# Fitting a nanobody to ribosomal protein bS6

How does a binder cover a surface where greasy and charged side chains lie side by side? This site on bS6, a protein of the bacterial small ribosomal subunit, mixes exposed aromatic rings and leucines with arginines and glutamates. Burying the first group releases water, while burying the second costs energy unless polar partners are supplied.

Target sequence: MSTRRLYETTYIINAALEDAEIEESIARISEYIVQHGGTIQELNRWGRRRMAYPIKKKYNGYYVHCIFEAPPSSIPVIDRYLILDDSVLRHLTLQLSERLIEYRTQRMAAPTEQPAEVSAEKAPAEQATQE

Starting nanobody: QVKLEESGGGSVQTGGSLRLTCAASGRFSYIIAMGWFRQAPGKEREFVSGIDYFRGDTGYADSVKGRFTISRDNAKNTVDLQMNSLKPEDTAIYYCAAMAVVIRSGRSVLDEYWGQGTQVTVSS

Computed backbone of the complex, before any changes:
Amino acid sequence: MSTRRLYETTYIINAALEDAEIEESIARISEYIVQHGGTIQELNRWGRRRMAYPIKKKYNGYYVHCIFEAPPSSIPVIDRYLILDDSVLRHLTLQLSERLIEYRTQRMAAPTEQPAEVSAEKAPAEQATQE
Amino acid sequence: QVKLEESGGGSVQTGGSLRLTCAASGRFSYIIAMGWFRQAPGKEREFVSGIDYFRGDTGYADSVKGRFTISRDNAKNTVDLQMNSLKPEDTAIYYCAAMAVVIRSGRSVLDEYWGQGTQVTVSS
Repeated sequence: MSTRRLYETTYIINAALEDAEIEESIARISEYIVQHGGTIQELNRWGRRRMAYPIKKKYNGYYVHCIFEAPPSSIPVIDRYLILDDSVLRHLTLQLSERLIEYRTQRMAAPTEQPAEVSAEKAPAEQATQE
Repeated sequence: QVKLEESGGGSVQTGGSLRLTCAASGRFSYIIAMGWFRQAPGKEREFVSGIDYFRGDTGYADSVKGRFTISRDNAKNTVDLQMNSLKPEDTAIYYCAAMAVVIRSGRSVLDEYWGQGTQVTVSS
């Protein structure tokens, strides 16, 4: 409680919802995080995805990823909200380890690397011998 | 980024067993799913088995249910595929795959990664 820590949550919204309803769910969840002590650092809409492995239907949905800073005491409250939100099929909330925080800091503070998309273009085109 | 290394492949007789292991290493935030695919010569790559990191649910292709078992070890970032009662039609290159959260271009993204594959050969 005395210390703020960095957390990530990945949650899956029911993809049968209309886009506007999905956006309302994201906004509602983000507001709840902020109201309960969180400061959102990153919010990524990964979009509608099938899990690459057909494990269970409930892992097909609209994937959202949020990184936020909060006191540990906020996490049970935020997790409870995600469990009870009818639009949320599944979620996974993790505390970032010290090594992951260092990794993020290095990659965010001064990104001198080419964008990953540019790097991918170079690698596949020149090196792909078409098997 | 993420590197996947398969091990445990080889040759066995019909009815035999093999255990495949896939280890994930490199720089990533976390893994949300890992699994196995296979490709026989002249055929499309097909799903074999997977396990997620939300609740640890598993999935299997119908052709391997009851014979193959997937499990994971979170401490080592590994997934295993125990393959029992092997048949000649199980002969293929088996690929490990993972969905992992990584940082690219200053943002967290969800990407798919593949190993190089390991040969499994089941003789009559």

All structures and binding outcomes here are computer predictions, not measurements. Residues are numbered sequentially along each chain, without an antibody scheme. Each mutant is built on and compared with the best design so far, called the reference.

## The CDR3 loop and the target helix

What is the binding verdict on I31P in CDR1 together with I103V in CDR3?

Result: Favorable, with stronger predicted binding. Binder position 31 has no steady contact before or after. Valine, one carbon smaller than isoleucine, still rests against target Y103, R104, R107 and M108, though the backbone hydrogen bonds there disappear. These contacts do not explain the gain. Proline may stiffen CDR1, but neither substitution is tested alone. Both enter the reference.

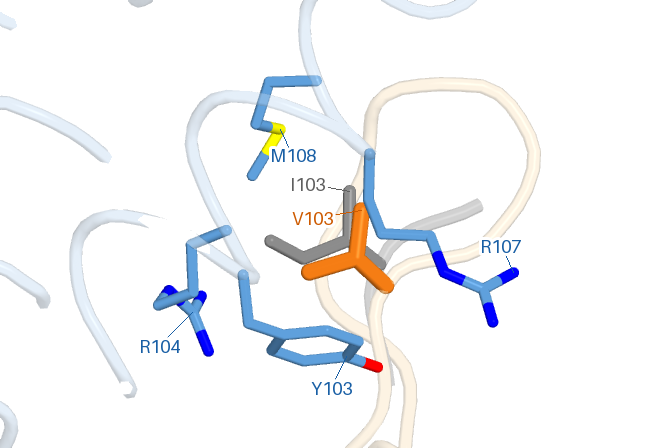
I103V beside target Y103, R104, R107 and M108, with the old side chain gray, the new one orange and target residues blue. Throughout, dashed lines are the polar contacts of just the one model drawn; some don't hold up in repeat predictions, and the text doesn't count them.

## CDR2 and the neighboring target loop

True or false: R55T in CDR2 strengthens binding.

Result: False; predicted binding weakens. Binder R55 lies against target R90 despite their like charges. Threonine removes the repulsion but also the contact, and the nanobody shifts, parting its D52 from target Y59. Arginine's long side chain may contribute more than its charge costs.

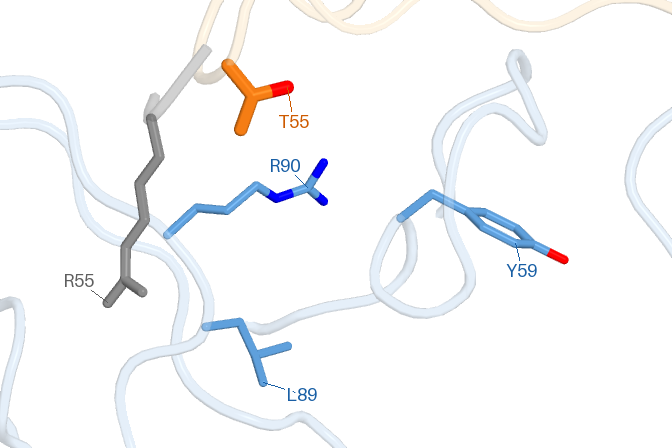
R55T with target Y59, L89 and R90.

Pick the word for binding after D57N in CDR2: stronger or weaker?

Result: Far weaker, as modelled. Binder D57 touches target K56, hydrogen-bonds to Y59 and forms a salt bridge with R90. Asparagine has a similar shape but no charge, and the mutant cannot be placed reliably on the target. A negative charge probably matters among these basic residues.

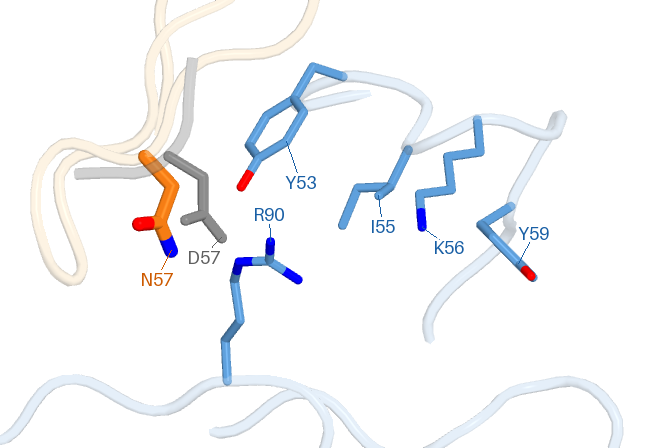
D57N with target K56, Y59 and R90.

Suppose R55S in CDR2 and M99Q in CDR3 are introduced. What happens to binding?

Result: It is predicted to weaken greatly. Serine gives up the contact with target R90. Binder M99 lies against target M51 and Y53, whereas the more polar glutamine leaves them and hydrogen-bonds to Y63 as the nanobody moves. Either loss could be responsible.

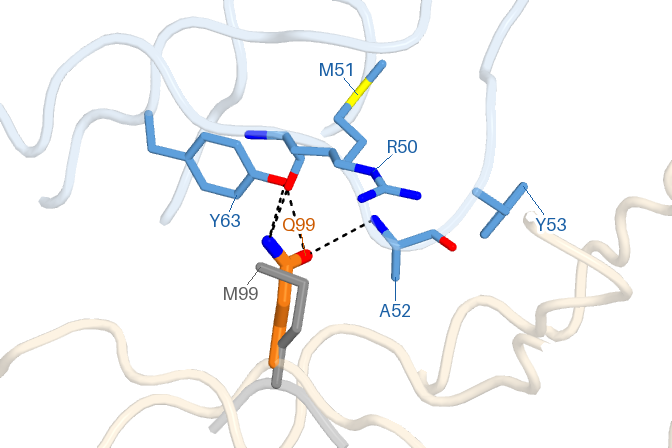
M99Q with target M51, Y53 and Y63.

Would we regret ordering Y53G with F54G, both in CDR2?

Result: Probably; computed binding is far worse. Binder Y53 only grazes target L92, but F54 spreads across T10, I12, Y59, R90, H91 and L92. The glycines hardly reach this surface, and the binder repositions. Losing the F54 ring seems the likelier cause, though a floppier loop could contribute.

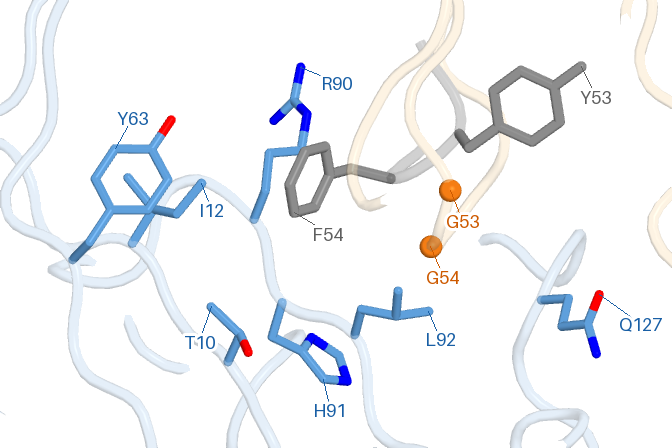
Y53G and F54G with target T10, I12, R90, H91 and L92.

What is the verdict on F54L alone?

Result: Unfavorable, with much weaker predicted binding. Leucine keeps target R90, H91 and L92 but loses T10, I12 and Y59, and the binder shifts. Being hydrophobic is apparently not enough here, since the patch seems to need the breadth of a ring.

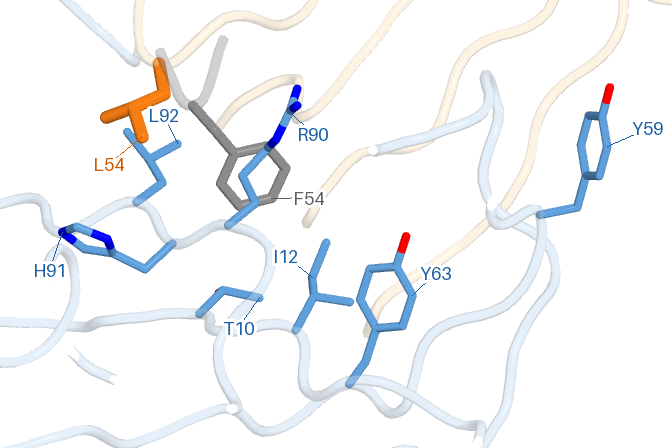
F54L with target T10, I12, Y59, R90, H91 and L92.

True or false: F28Y in CDR1 with D52N in CDR2 strengthens binding.

Result: False; modelled binding falls sharply. Binder F28 only brushes target L100 and Y103, and tyrosine finds no lasting partner. Binder D52 rests on target Y59 and hydrogen-bonds to it, while asparagine does neither, and F54 also loses that tyrosine in the shifted complex. Aspartate may be the better acceptor for its hydroxyl, though the pairing leaves the cause uncertain.

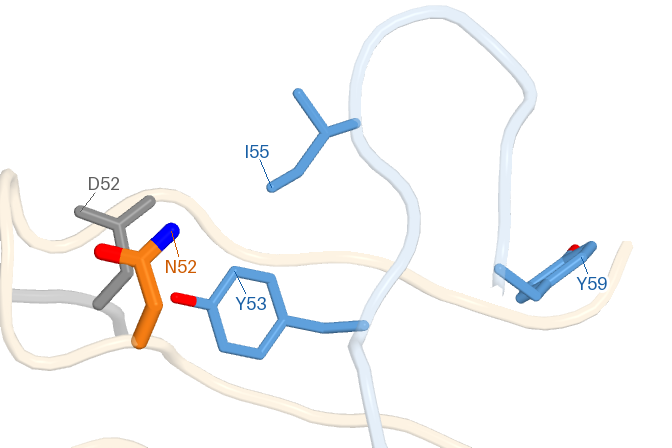
D52N with target Y53, I55 and Y59.

## The face of the target sheet

Stronger or weaker: which describes Y30F in CDR1 with V101R in CDR3?

Result: Weaker, by prediction. Binder Y30 touches target E8, L92 and L94 and hydrogen-bonds to T10, while phenylalanine keeps only L94. Arginine retains valine's contacts with target W46 and H65 and adds a salt bridge to E8, but binder S108 loses its hydrogen bond to target R104. A new salt bridge does not guarantee a net gain.

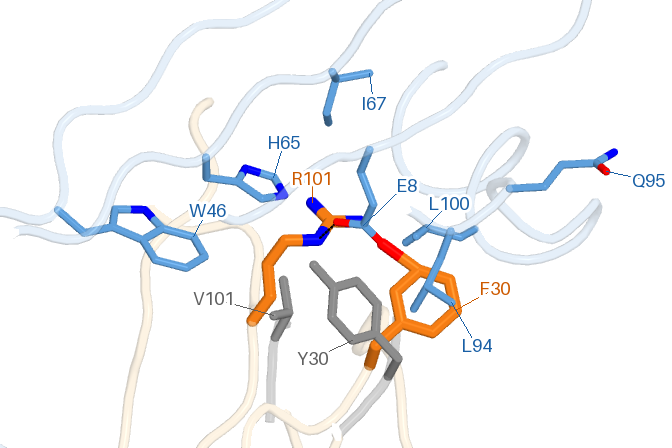
Y30F and V101R with target E8, W46, H65 and L94.

Suppose Y30G removes that CDR1 side chain altogether. What happens?

Result: Binding is predicted to improve, and Y30G joins the reference. Glycine scarcely reaches target L94, but neighboring binder S29 now settles against it. Glycine's small size and flexible backbone may let the loop sit more comfortably. The tyrosine's hydrogen bond appears dispensable, so its loss alone is a poor explanation for the previous mutant.

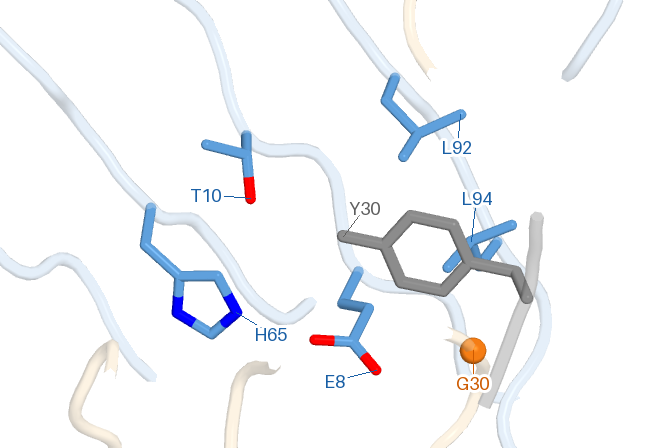
Y30G with target E8, T10, L92 and L94.

Would we regret ordering G50F in CDR2 with V101L in CDR3?

Result: Probably; predicted binding is much worse. Phenylalanine gains target I55 and Y59, while leucine keeps W46 but loses H65. The nanobody moves, pulling its A33 away from target M51 and Y53. Both substitutions add bulk, which may prop the surfaces apart.

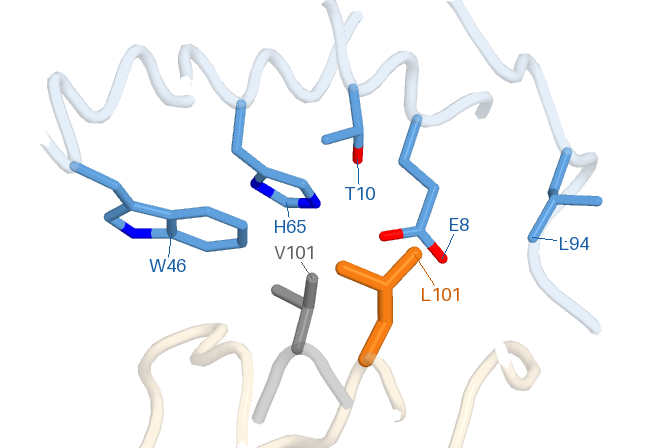
V101L with target W46 and H65.

What is the verdict on G35D in CDR1 with L110I in CDR3?

Result: Unfavorable, with a large drop in computed binding. Binder position 35 only skims target Y53 either way, but aspartate brings a charge beside that ring. Isoleucine keeps target W46 and R49 and loses Y63, and binder A33 again loses its contacts as the complex shifts. A buried charge, the altered branching or both could be at fault.

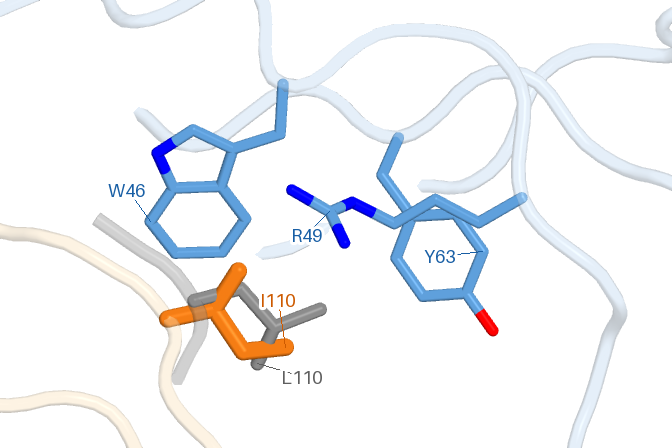
L110I with target W46, R49 and Y63.

## The rim of the interface

True or false: R107L with V109P, both in CDR3, strengthens binding.

Result: False; it is predicted to be far weaker. Both positions make only glancing contact, before and after. Yet binder L110 loses target Y63 and binder D57 loses its salt bridge to target R90, even as binder S105 gains contacts on the helix. Proline may distort the loop, though its effect is not isolated.

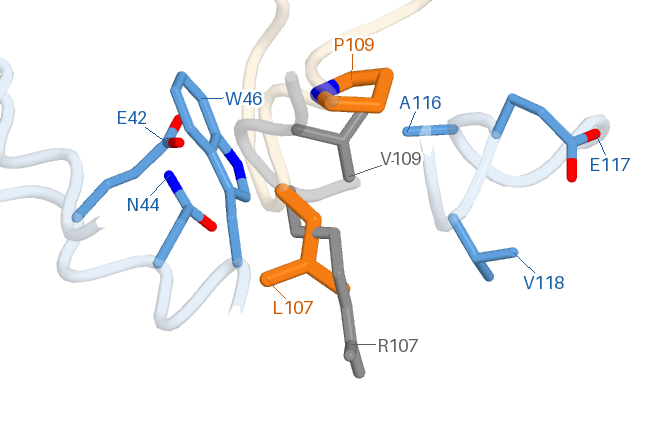
R107L and V109P with target E42, N44 and W46.

Pick the word for the binder's Y53F in CDR2: stronger or weaker?

Result: Neither; predicted binding is about equal. Either ring merely brushes target L92, so the hydroxyl appears to add little. The reference keeps its tyrosine.

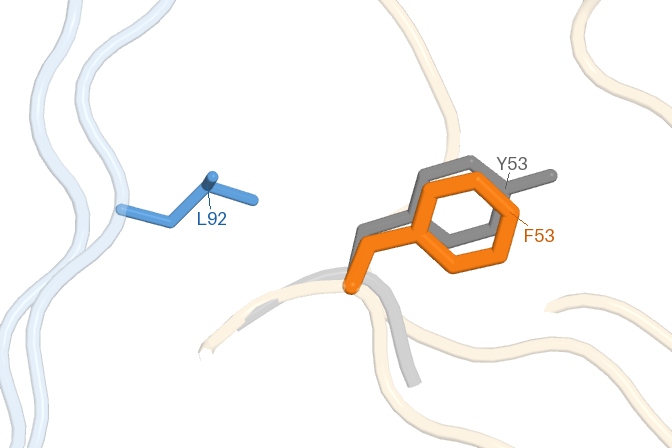
Y53F with target L92.

## CDR3 and CDR2 across the site

Suppose R55G in CDR2 and M99G in CDR3 are introduced together. What follows?

Result: Binding is expected to weaken greatly. The side chains that meet target R90 and the target loop at M51, A52 and Y53 are both gone. No dependable arrangement of the complex emerges, so there are no new contacts to read.

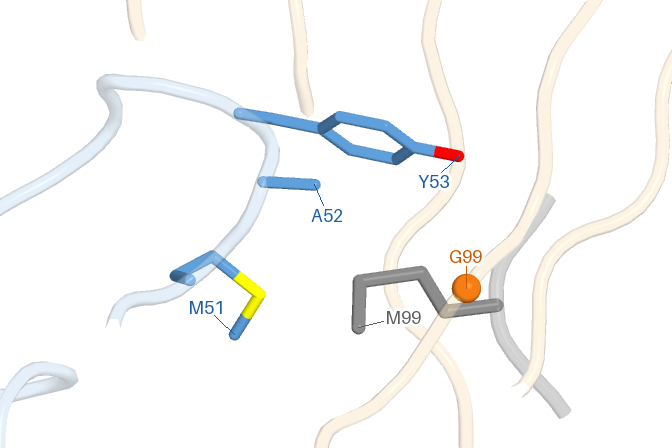
M99G laid onto the reference pose, with target M51, A52 and Y53.

Would we regret ordering M99G by itself?

Result: Probably; modelled binding is far worse, even with binder R55 present. Glycine has no steady hold on target M51, A52 or Y53, and the nanobody shifts. This isolates the methionine, whose flexible, nonpolar side chain likely fills the space against that loop.

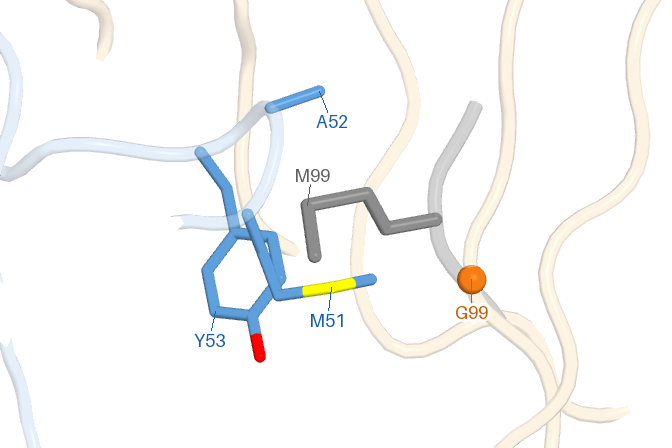
M99G with target M51, A52 and Y53.

What is the verdict on D52V in CDR2 with S108V in CDR3?

Result: Unfavorable, with far weaker predicted binding and no trustworthy placement. In the reference, binder D52 hydrogen-bonds to target Y59, and binder S108 to target E42 and R104. A valine side chain can make none of these bonds, so either substitution could be damaging.

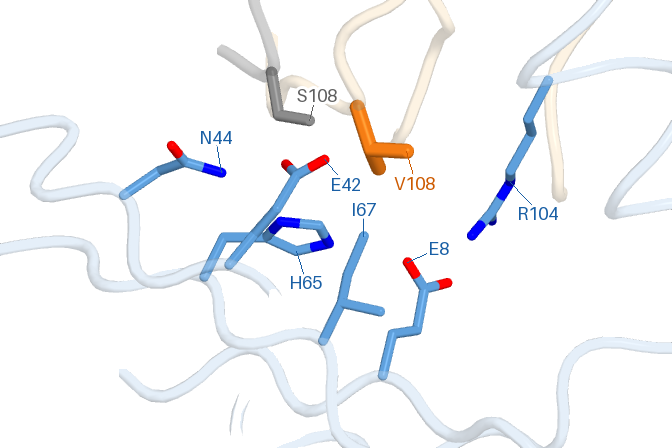
S108V with target E42, N44, H65, I67 and R104.

True or false: R107K with S108R in CDR3 strengthens binding.

Result: False; computed binding weakens. Binder position 107 trades a faint contact with target M108 for one with E42. Arginine at 108 reaches target H65 and I67, but gives up serine's side-chain hydrogen bonds and brings positive charge near target R104. The binder shifts, plausibly from crowding or repulsion.

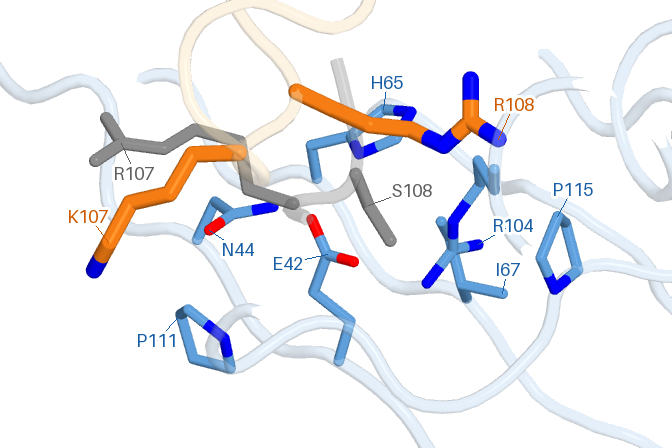
R107K and S108R with target E42, H65, I67 and R104.

Stronger or weaker: which describes V103L with R107K in CDR3?

Result: Stronger, by prediction, and both substitutions enter the reference. Leucine stays against target R104 and R107 and extends to M108, although valine's backbone hydrogen bond to target R107 is lost. The lysine only grazes target E42. Leucine's longer nonpolar reach is a plausible reason for the gain, but neither substitution is tested alone.

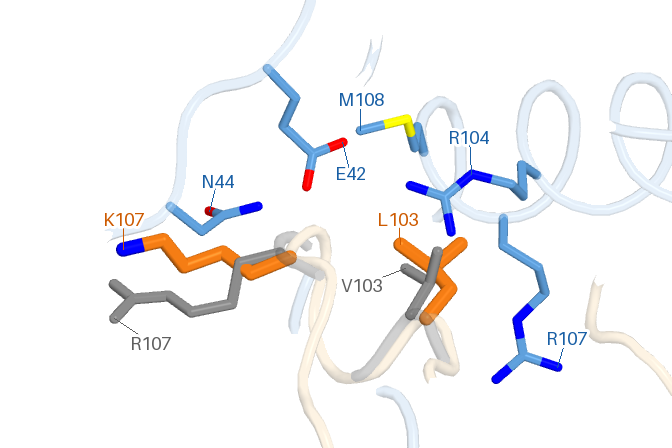
V103L and R107K with target E42, R104, R107 and M108.

## What this target asks of a binder

The best design carries Y30G, I31P, I103L (by way of valine) and R107K. Its predicted binding is far better than that of the start, and its interface is modelled with confidence.

Final sequence: QVKLEESGGGSVQTGGSLRLTCAASGRFSGPIAMGWFRQAPGKEREFVSGIDYFRGDTGYADSVKGRFTISRDNAKNTVDLQMNSLKPEDTAIYYCAAMAVVLRSGKSVLDEYWGQGTQVTVSS

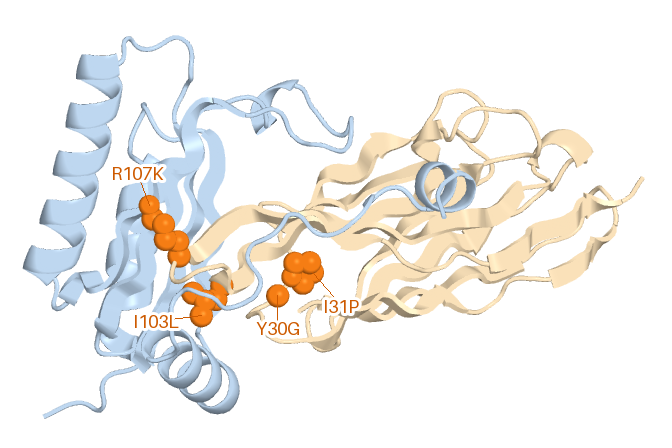
The whole final complex, with the target pale blue, the binder pale orange and side chains that differ from the start as orange spheres.

The predictions favor keeping a nonpolar core. Binder F54 supplies a broad ring to the patch around target I12, Y59 and L92, where leucine falls short. Binder M99 covers target M51 and joins the binder's A33, F37 and F47 around target Y53.

Beside that core they favor specific polar partners: binder D57 for target K56 and R90 and, on the less direct evidence of paired substitutions, D52 for target Y59 and a small S108 for target E42 and R104. Binder R55 is worth keeping despite its like-charged neighbor. The predicted gains come with glycine and proline at binder positions 30 and 31, and with leucine at 103 against the helix, accompanied by lysine at 107.

The predictions argue against trimming binder F54 or M99 and against neutralizing D57. More tentatively, they disfavor added bulk at binder positions 50 and 101, charge at 35 and proline at 109.